Designing a minibinder against a Microbacterium DNA N-6-adenine-methyltransferase

The binder covers a patch of this Microbacterium DNA N-6-adenine-methyltransferase made mostly of loops, where aromatic rings and prolines lie among charged side chains.

Target sequence, possibly one domain of the enzyme: MVTDRWLTPKPLVQALGEFDLDPCGAPGHELAARTLILENGDDGLQDPWHGRVWLNPPFSRAEPHRAFVARMAEHGHGTALLPLWTDTDVWEDSVWTVAAAILVLRNRVRFLKADGSPSPGAPFAMALVAYGEQDADALAGSGIGGHFLPVS

Starting binder, 92 residues: GVTVAETRDFAERLQAEVERIVRENAGDEDIRDEAHGPRSSIRSARELLDRVEAGELPLQEAIDAFKDWGGYLLRDEELIAFARAFFARAAQ

Predicted structure:
Amino acid sequence: MVTDRWLTPKPLVQALGEFDLDPCGAPGHELAARTLILENGDDGLQDPWHGRVWLNPPFSRAEPHRAFVARMAEHGHGTALLPLWTDTDVWEDSVWTVAAAILVLRNRVRFLKADGSPSPGAPFAMALVAYGEQDADALAGSGIGGHFLPVS
Amino acid sequence: GVTVAETRDFAERLQAEVERIVRENAGDEDIRDEAHGPRSSIRSARELLDRVEAGELPLQEAIDAFKDWGGYLLRDEELIAFARAFFARAAQ
Repeated sequence: MVTDRWLTPKPLVQALGEFDLDPCGAPGHELAARTLILENGDDGLQDPWHGRVWLNPPFSRAEPHRAFVARMAEHGHGTALLPLWTDTDVWEDSVWTVAAAILVLRNRVRFLKADGSPSPGAPFAMALVAYGEQDADALAGSGIGGHFLPVS
Repeated sequence: GVTVAETRDFAERLQAEVERIVRENAGDEDIRDEAHGPRSSIRSARELLDRVEAGELPLQEAIDAFKDWGGYLLRDEELIAFARAFFARAAQ
């Protein structure tokens, strides 16, 4: 019943330009030049990150979620798609004190299911979180519906 | 298939179990944070059910809002089995 495999719609990612790495990817759903896929034996928390990163981390379990977002904050060059659960240590430690900007999305993200079929949309509000000035500029210029907030 | 009333009843049972787990594990920051997903899914489903009853959308949309409901947090095996059966019936 419960699944953690949600595929980000490609147009959302494409609006932000090209990404070099997706460390939390899914088979057959390429969002970046290189995709790390757990089923292939890749490890998005241990394997090297290079270039501009697109991050759609797992949302359900606290430890992996925290670890991925912290790694993006340390990497400092990319954009993450996160639930707007701002009363968590993840947001304090890896978003508010580190990110360059956020875009609070106007609409629920309509993720694709693991088999590529459409879904009715995420049941929670989300934000795009930009790390580094280049990603903040891409976010500001993206045309994605929402409210842009510089974080510094 | 399932009905609106059955879907509301399911949502109430899920919410009660999630809140029981959070309450019984007060001080566990991981459980506190992990409850955000299920709470969001249940709330979204209830909001959509109100619209279903108003004739504004099909019941299946409210049911689909439970997709990230946090079944991994549930402890009551009878409720977990019920949830699996509920969604299997809803898909028919």

In the starting model, the binder's helix 2 runs past target R61, A62, R66, W85, D89, R108, P123 and F124, while helix 3 approaches target W6, S60 and K113. All structures and outcomes here come from computation, and none has been measured in an experiment. Each mutant is made from, and compared with, the template, meaning the best design so far.

1. What happens when A5E, D33E and E34D are made together? The mutant underperforms the template by a wide margin in silico. In the template, binder D33 rests on target T88, and position 5 has no lasting contact. Binder E34 lies against target R61 and A62, forming a salt bridge with the arginine and a hydrogen bond to the alanine's backbone. Aspartate keeps the charge but is one carbon shorter and may not reach. The mutant cannot be placed reliably, so this remains an inference.

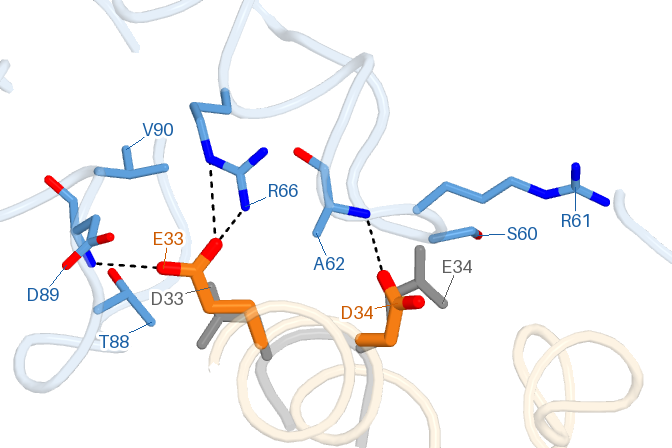
D33E and E34D near target R61, A62 and T88, with old side chains gray, new ones orange and target residues blue. In every panel, a dashed line is a polar contact in that particular model; a bond that most other predictions lack is treated as absent in the text.

2. How do E34Q, S41N, Y72E and F87M fare? They underperform heavily in silico, leaving the binder's position uncertain. Glutamine keeps the length of binder E34 but lacks its charge. Y72E removes a ring that lies on target S60 and R61 and hydrogen-bonds to the S60 backbone. Either loss could matter, and the changes at binder S41 and F87, beside target P123 and M1 respectively, cannot be excluded.

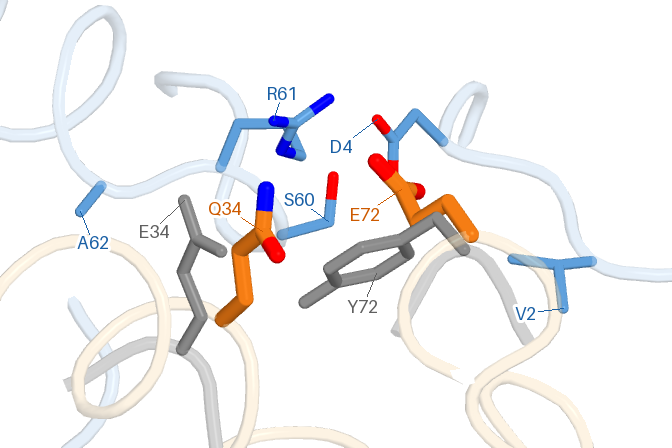
Y72E and E34Q laid onto the template's pose, near target S60, R61 and A62.

3. What do D64Y, K67L and W69F do in helix 3? In silico this mutant falls far below the template. K67L removes a positive charge close to target K113, which might seem helpful, but it also replaces a side chain resting on target W6. W69F shrinks the ring touching target M1, and D64Y adds bulk where the binder only grazes target P120. No dependable pose emerges to separate these effects.

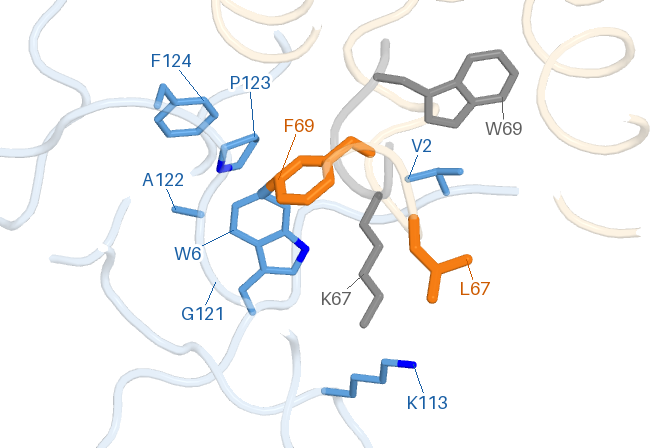
W69F and K67L near target W6, K113 and P123.

4. Where do D30N, E34D and D68T leave the design? It underperforms badly in silico and has no settled placement. D30N gives up the charge behind a salt bridge to target R66, while binder D68 has no steady contact to lose. The shortening of binder E34 is shared with mutant 1, making it a suspect, though it is not tested alone.

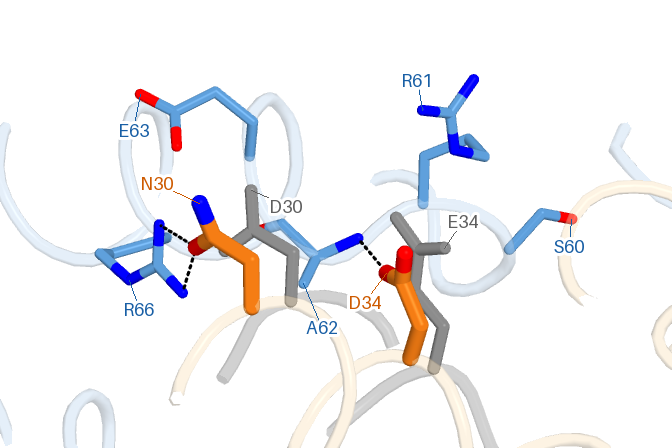
E34D and D30N near target R61, A62 and R66.

5. What if E34D comes with S40N and G71Q? The result is again far below the template in silico, with no trustworthy pose. Binder S40 sits against target F124, and G71 just brushes target V2, so larger side chains might crowd either spot. Still, E34D has now fared poorly with different partners, which suggests that charge alone is not enough at that position.

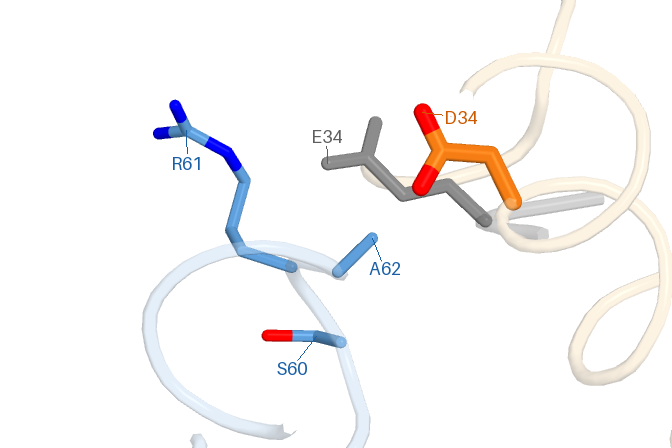
E34D beside target S60, R61 and A62.

6. How does the combination D33E, E34Q, E47L and F66Y compare? It underperforms sharply in silico. D33E lengthens the side chain on target T88, and E34Q neutralizes the partner of target R61. Binder E47 scarcely meets target R108, and binder F66 makes no lasting contact. Without a reliable model of the complex, the recurring changes at 33 and 34 are only the likeliest causes.

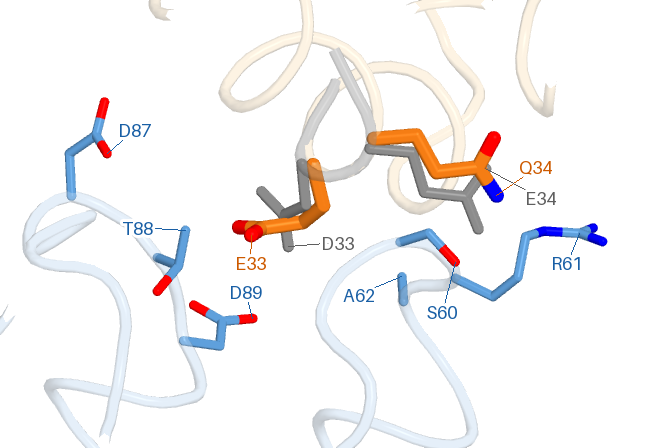
D33E and E34Q laid onto the template's pose, near target R61, A62 and T88.

7. What follows from E29D, D30E, E34L and F87S? This mutant also underperforms greatly in silico and finds no clear placement. A leucine at binder 34 could cover nonpolar surface, but its side chain can neither pair with target R61 nor hydrogen-bond to target A62. Meanwhile, E29D keeps a negative charge near target D89, D30E lengthens the partner of target R66, and F87S removes the ring on target M1.

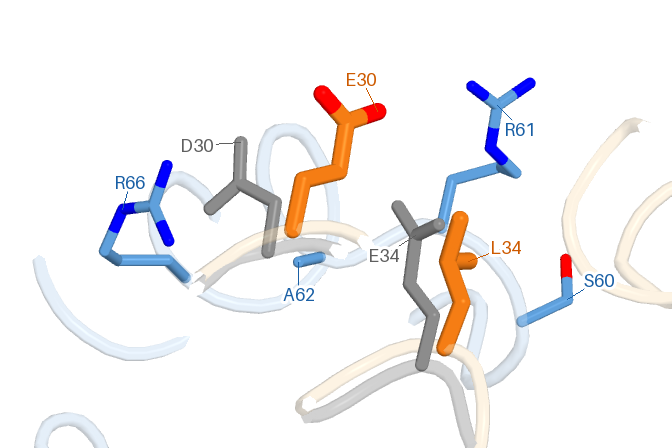
E34L and D30E laid onto the template's pose, near target R61, A62 and R66.

8. What is the effect of E29R, D30E and S41E? The mutant underperforms in silico, and its pose shifts. Binder R29 turns a repulsion from target D89 into a salt bridge, but E30 loses the contacts that aspartate made with target A62 and R66. Binder D33 gains a hydrogen bond to the backbone of target D89 while nearing its like charge, and E41 still only skims target P123. The losses at position 30 may outweigh the new bridge.

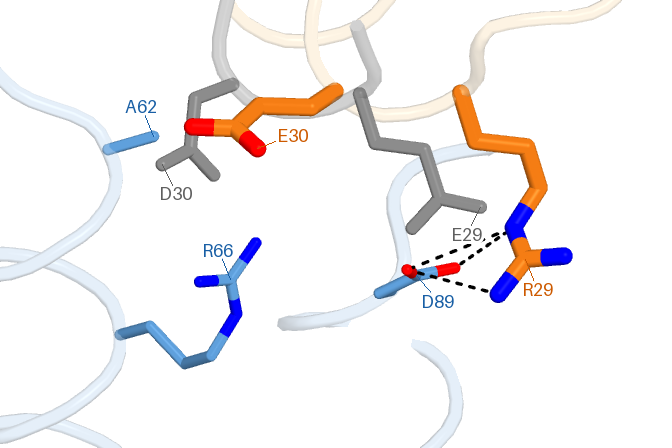
E29R and D30E near target A62, R66 and D89.

9. And if E29R is combined with D30N, K67R and D68E? This mutant outperforms in silico and becomes the template, with all four changes carried forward. Binder R29 bridges to target D89 and lies against target R66 despite their like charges. Binder N30 stays on target A62 and hydrogen-bonds to target E63 and R66, as suits an amide that can both donate and accept. Binder D33 takes over the salt bridge to R66.

In helix 3, binder R67 makes no steady contact, giving up target W6 but also the repulsion from target K113. The longer E68 pairs with K113 and touches target P120. Charges seem better matched overall, although no single change can claim the gain.

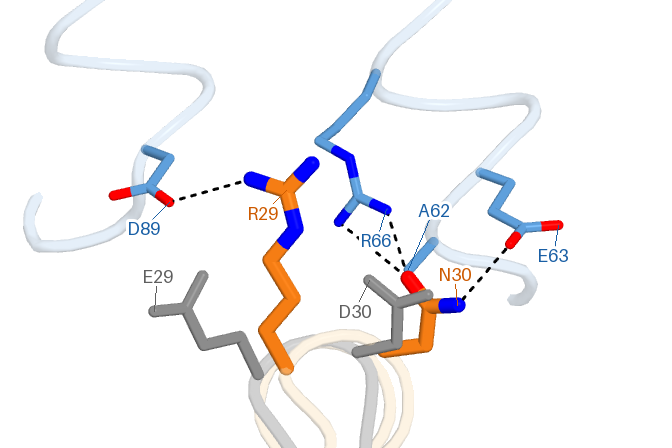
D30N and E29R near target A62, E63, R66 and D89.

10. How does the template respond to S40I, S41L, R75W and I80V? The mutant underperforms in silico. Binder I40 keeps the contact with target F124, and W75 stays on target R61 without the charge repulsion, while L41 and V80 have no steady partners. Elsewhere, binder W69 gains target F111 and A122, but S44 loses its hydrogen bonds to target R108 and the P123 backbone. Binder N30 also slips off target E63, and D33 nears the like-charged target D89. The added nonpolar contact apparently fails to repay these polar costs.

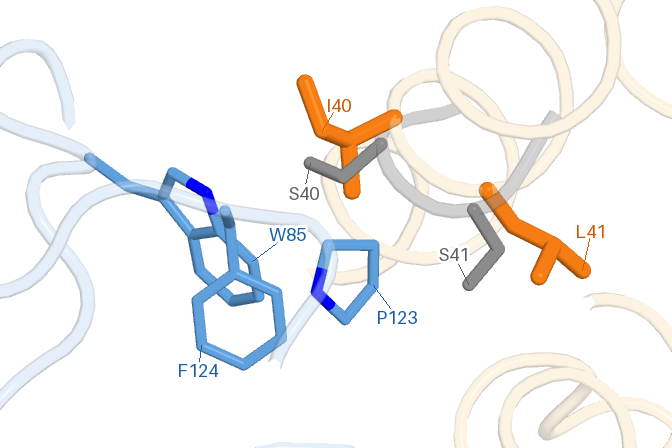
S40I and S41L near target W85, P123 and F124.

11. What comes of E34N, S44D and W69E? In silico the mutant underperforms by a long way, and its placement is unreliable. In this template, binder E34 still holds target R61 and A62, though without the salt bridge, and the shorter asparagine may not reach them. S44D alters the hydrogen-bonding partner of target R108 and P123. W69E puts a charge in place of a ring that now lies on target W6 and P123 and bonds to the G121 backbone. Any of these could be costly.

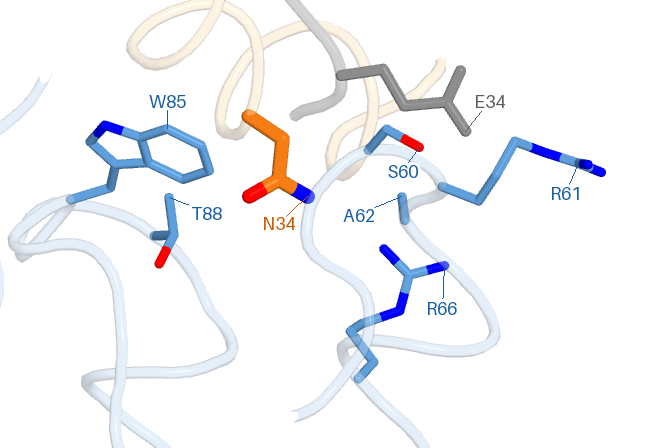
E34N laid onto the template's pose, near target R61 and A62.

12. What about S44A, E68V and G71I? Together they underperform severely in silico, yielding no credible pose. Alanine lacks the hydroxyl that binder S44 offers to target R108 and the P123 backbone, and valine cannot form the salt bridge from binder 68 to target K113. Isoleucine adds bulk where binder G71 grazes target V2 and S60. Both β-branched residues may also weaken helix 3.

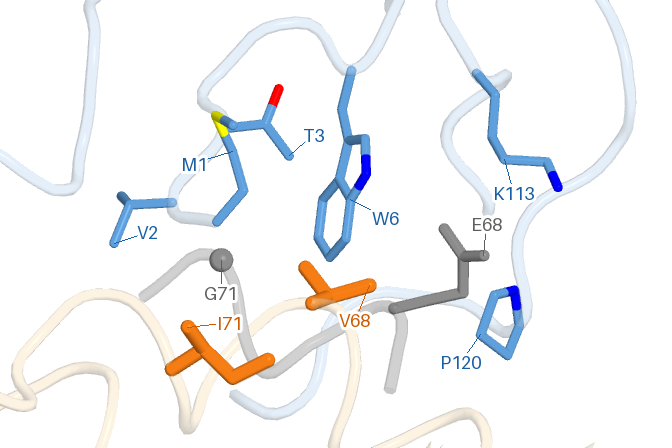
E68V and G71I laid onto the template's pose, near target V2, K113 and P120.

13. How do E34D, E68L, Y72E and L73P perform? They land far behind the template in silico, with the binding arrangement unresolved. Besides shortening binder E34 and removing the charge facing target K113, they replace binder Y72, whose ring now nestles against target W6, F59 and F124. Glutamate is a poor match for those aromatic groups, and proline at 73 probably distorts helix 3.

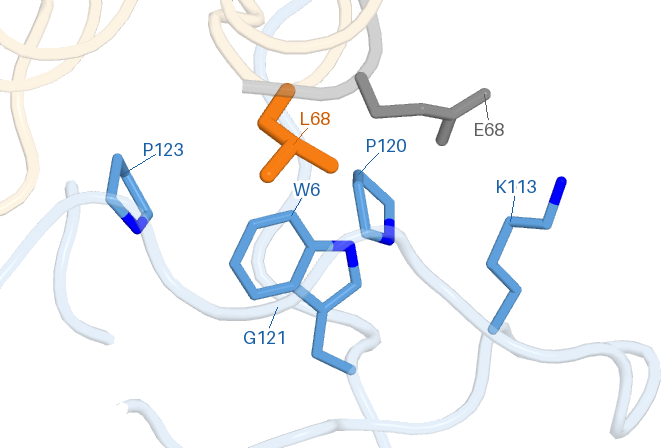
E68L laid onto the template's pose, near target K113 and P120.

14. What results from S40L, S44E, E68D and R75Y? The mutant underperforms markedly in silico and cannot be positioned with confidence. Leucine enlarges the side chain against target F124, aspartate shortens the reach toward target K113, and tyrosine removes the like charge beside target R61. A glutamate at binder 44 might pair with target R108, but it cannot donate a hydrogen bond to the P123 backbone as serine can. Neither can aspartate or alanine, which offers one possible link with mutants 11 and 12.

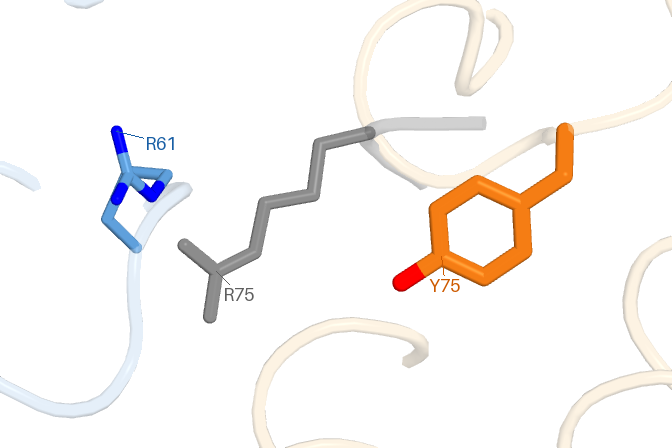
R75Y laid onto the template's pose, beside target R61.

15. What do P38A, G70L and D76N bring? The mutant outperforms in silico, and all three changes pass into the new template. None of the new side chains touches the target steadily, so their contacts do not explain the gain. Replacing proline in helix 2 and glycine in helix 3 plausibly steadies both helices, while N76 removes a charge from a loop. Elsewhere, binder L73 gains target F124, and R75 meets and hydrogen-bonds to target S60. Binder N30 lets go of target E63, so that contact seems dispensable.

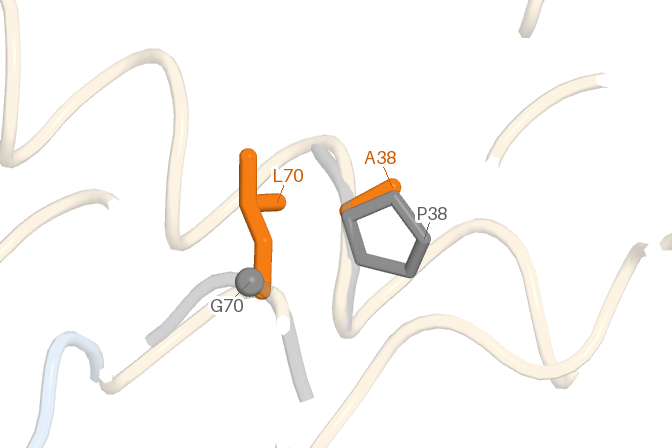
G70L and P38A, with no target residue close enough to be drawn.

16. How do R29E, H36N and E68L compare with this template? The mutant roughly matches it in silico and is not carried forward. Binder E29 trades the salt bridge with target D89 for a repulsion, but also removes a positive charge beside target R66. Binder N36 stays on target W85, as histidine did. Binder E68 touches only target P120 in this template, and leucine keeps that contact while adding target K113. These positions appear tolerant, although gains and losses could be cancelling.

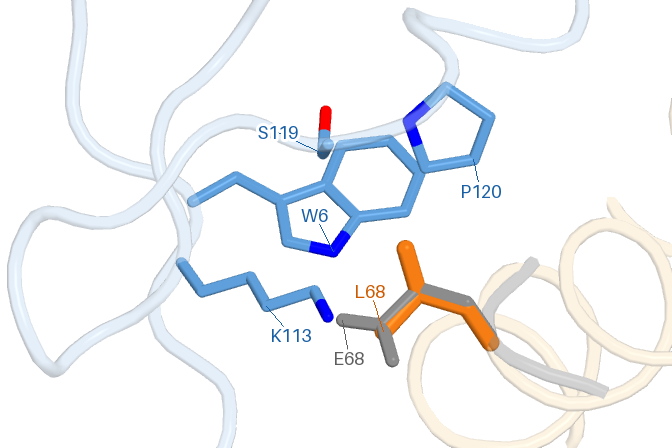
E68L near target K113 and P120.

17. What happens with the amide and acid swaps N30D, D33Q, E34Q and E47Q? The mutant underperforms by a large margin in silico. Binder D30 leaves target R66 to pair with target R61 and bond to the A62 backbone. Binder Q33 loses the salt bridge to R66, turning to target F59 and A62, and R29 comes off R66 too. Binder Q34 abandons R61 and A62 and merely brushes target S60, while Q47 remains marginal at target R108. The new contacts seem unable to replace the hold on R66 and the work of E34.

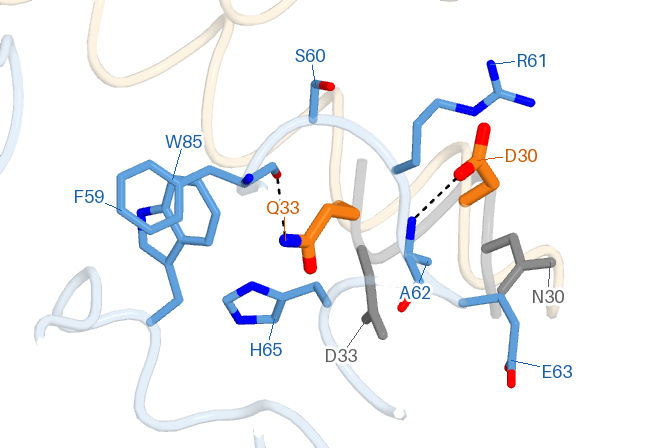
D33Q and N30D near target F59, R61 and A62.

The best design overall is mutant 15, which carries E29R, D30N, P38A, K67R, D68E, G70L and D76N. It far outperforms the starting binder in silico, and its interface is predicted with confidence.

Final sequence: GVTVAETRDFAERLQAEVERIVRENAGDRNIRDEAHGARSSIRSARELLDRVEAGELPLQEAIDAFREWLGYLLRNEELIAFARAFFARAAQ

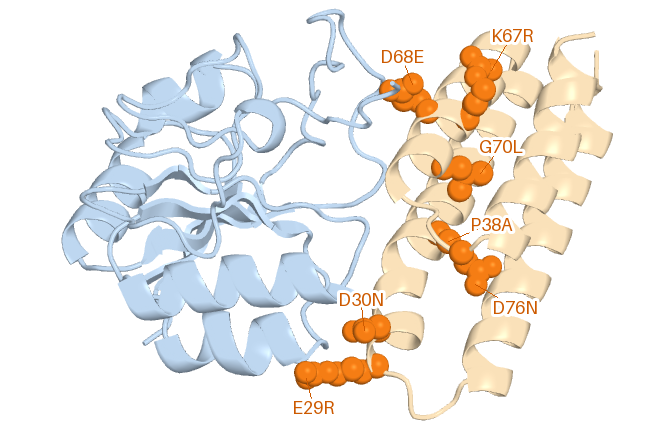
The whole final complex, with the target pale blue, the binder pale orange and side chains that differ from the start as orange spheres.

What does this target want from a binder? The predictions favor glutamate at binder 34, against target R61 and A62. Every mutant replacing it fares far worse, though each has other changes too. They also favor N30 and D33 as partners for target R66. Binder R29 and R32 pair with target D89, but R29 appears negotiable.

Farther along helix 2, the models favor small hydroxyl side chains: binder S40 bonds to target W85 and touches F124, and S44 bonds to target R108 and the P123 backbone. On helix 3 they favor large aromatic and nonpolar groups, with binder W69, Y72 and L73 together covering target W6, F59, P120, P123 and F124. Binder R75 adds a hydrogen bond to target S60, while positions 36 and 68 seem to allow some variety.

The predictions lean toward helix-friendly residues at binder 38 and 70, even without direct contact. They argue against replacing E34 or S44, adding bulk at 40, putting acids in place of the rings at 69 and 72, and introducing proline into helix 3.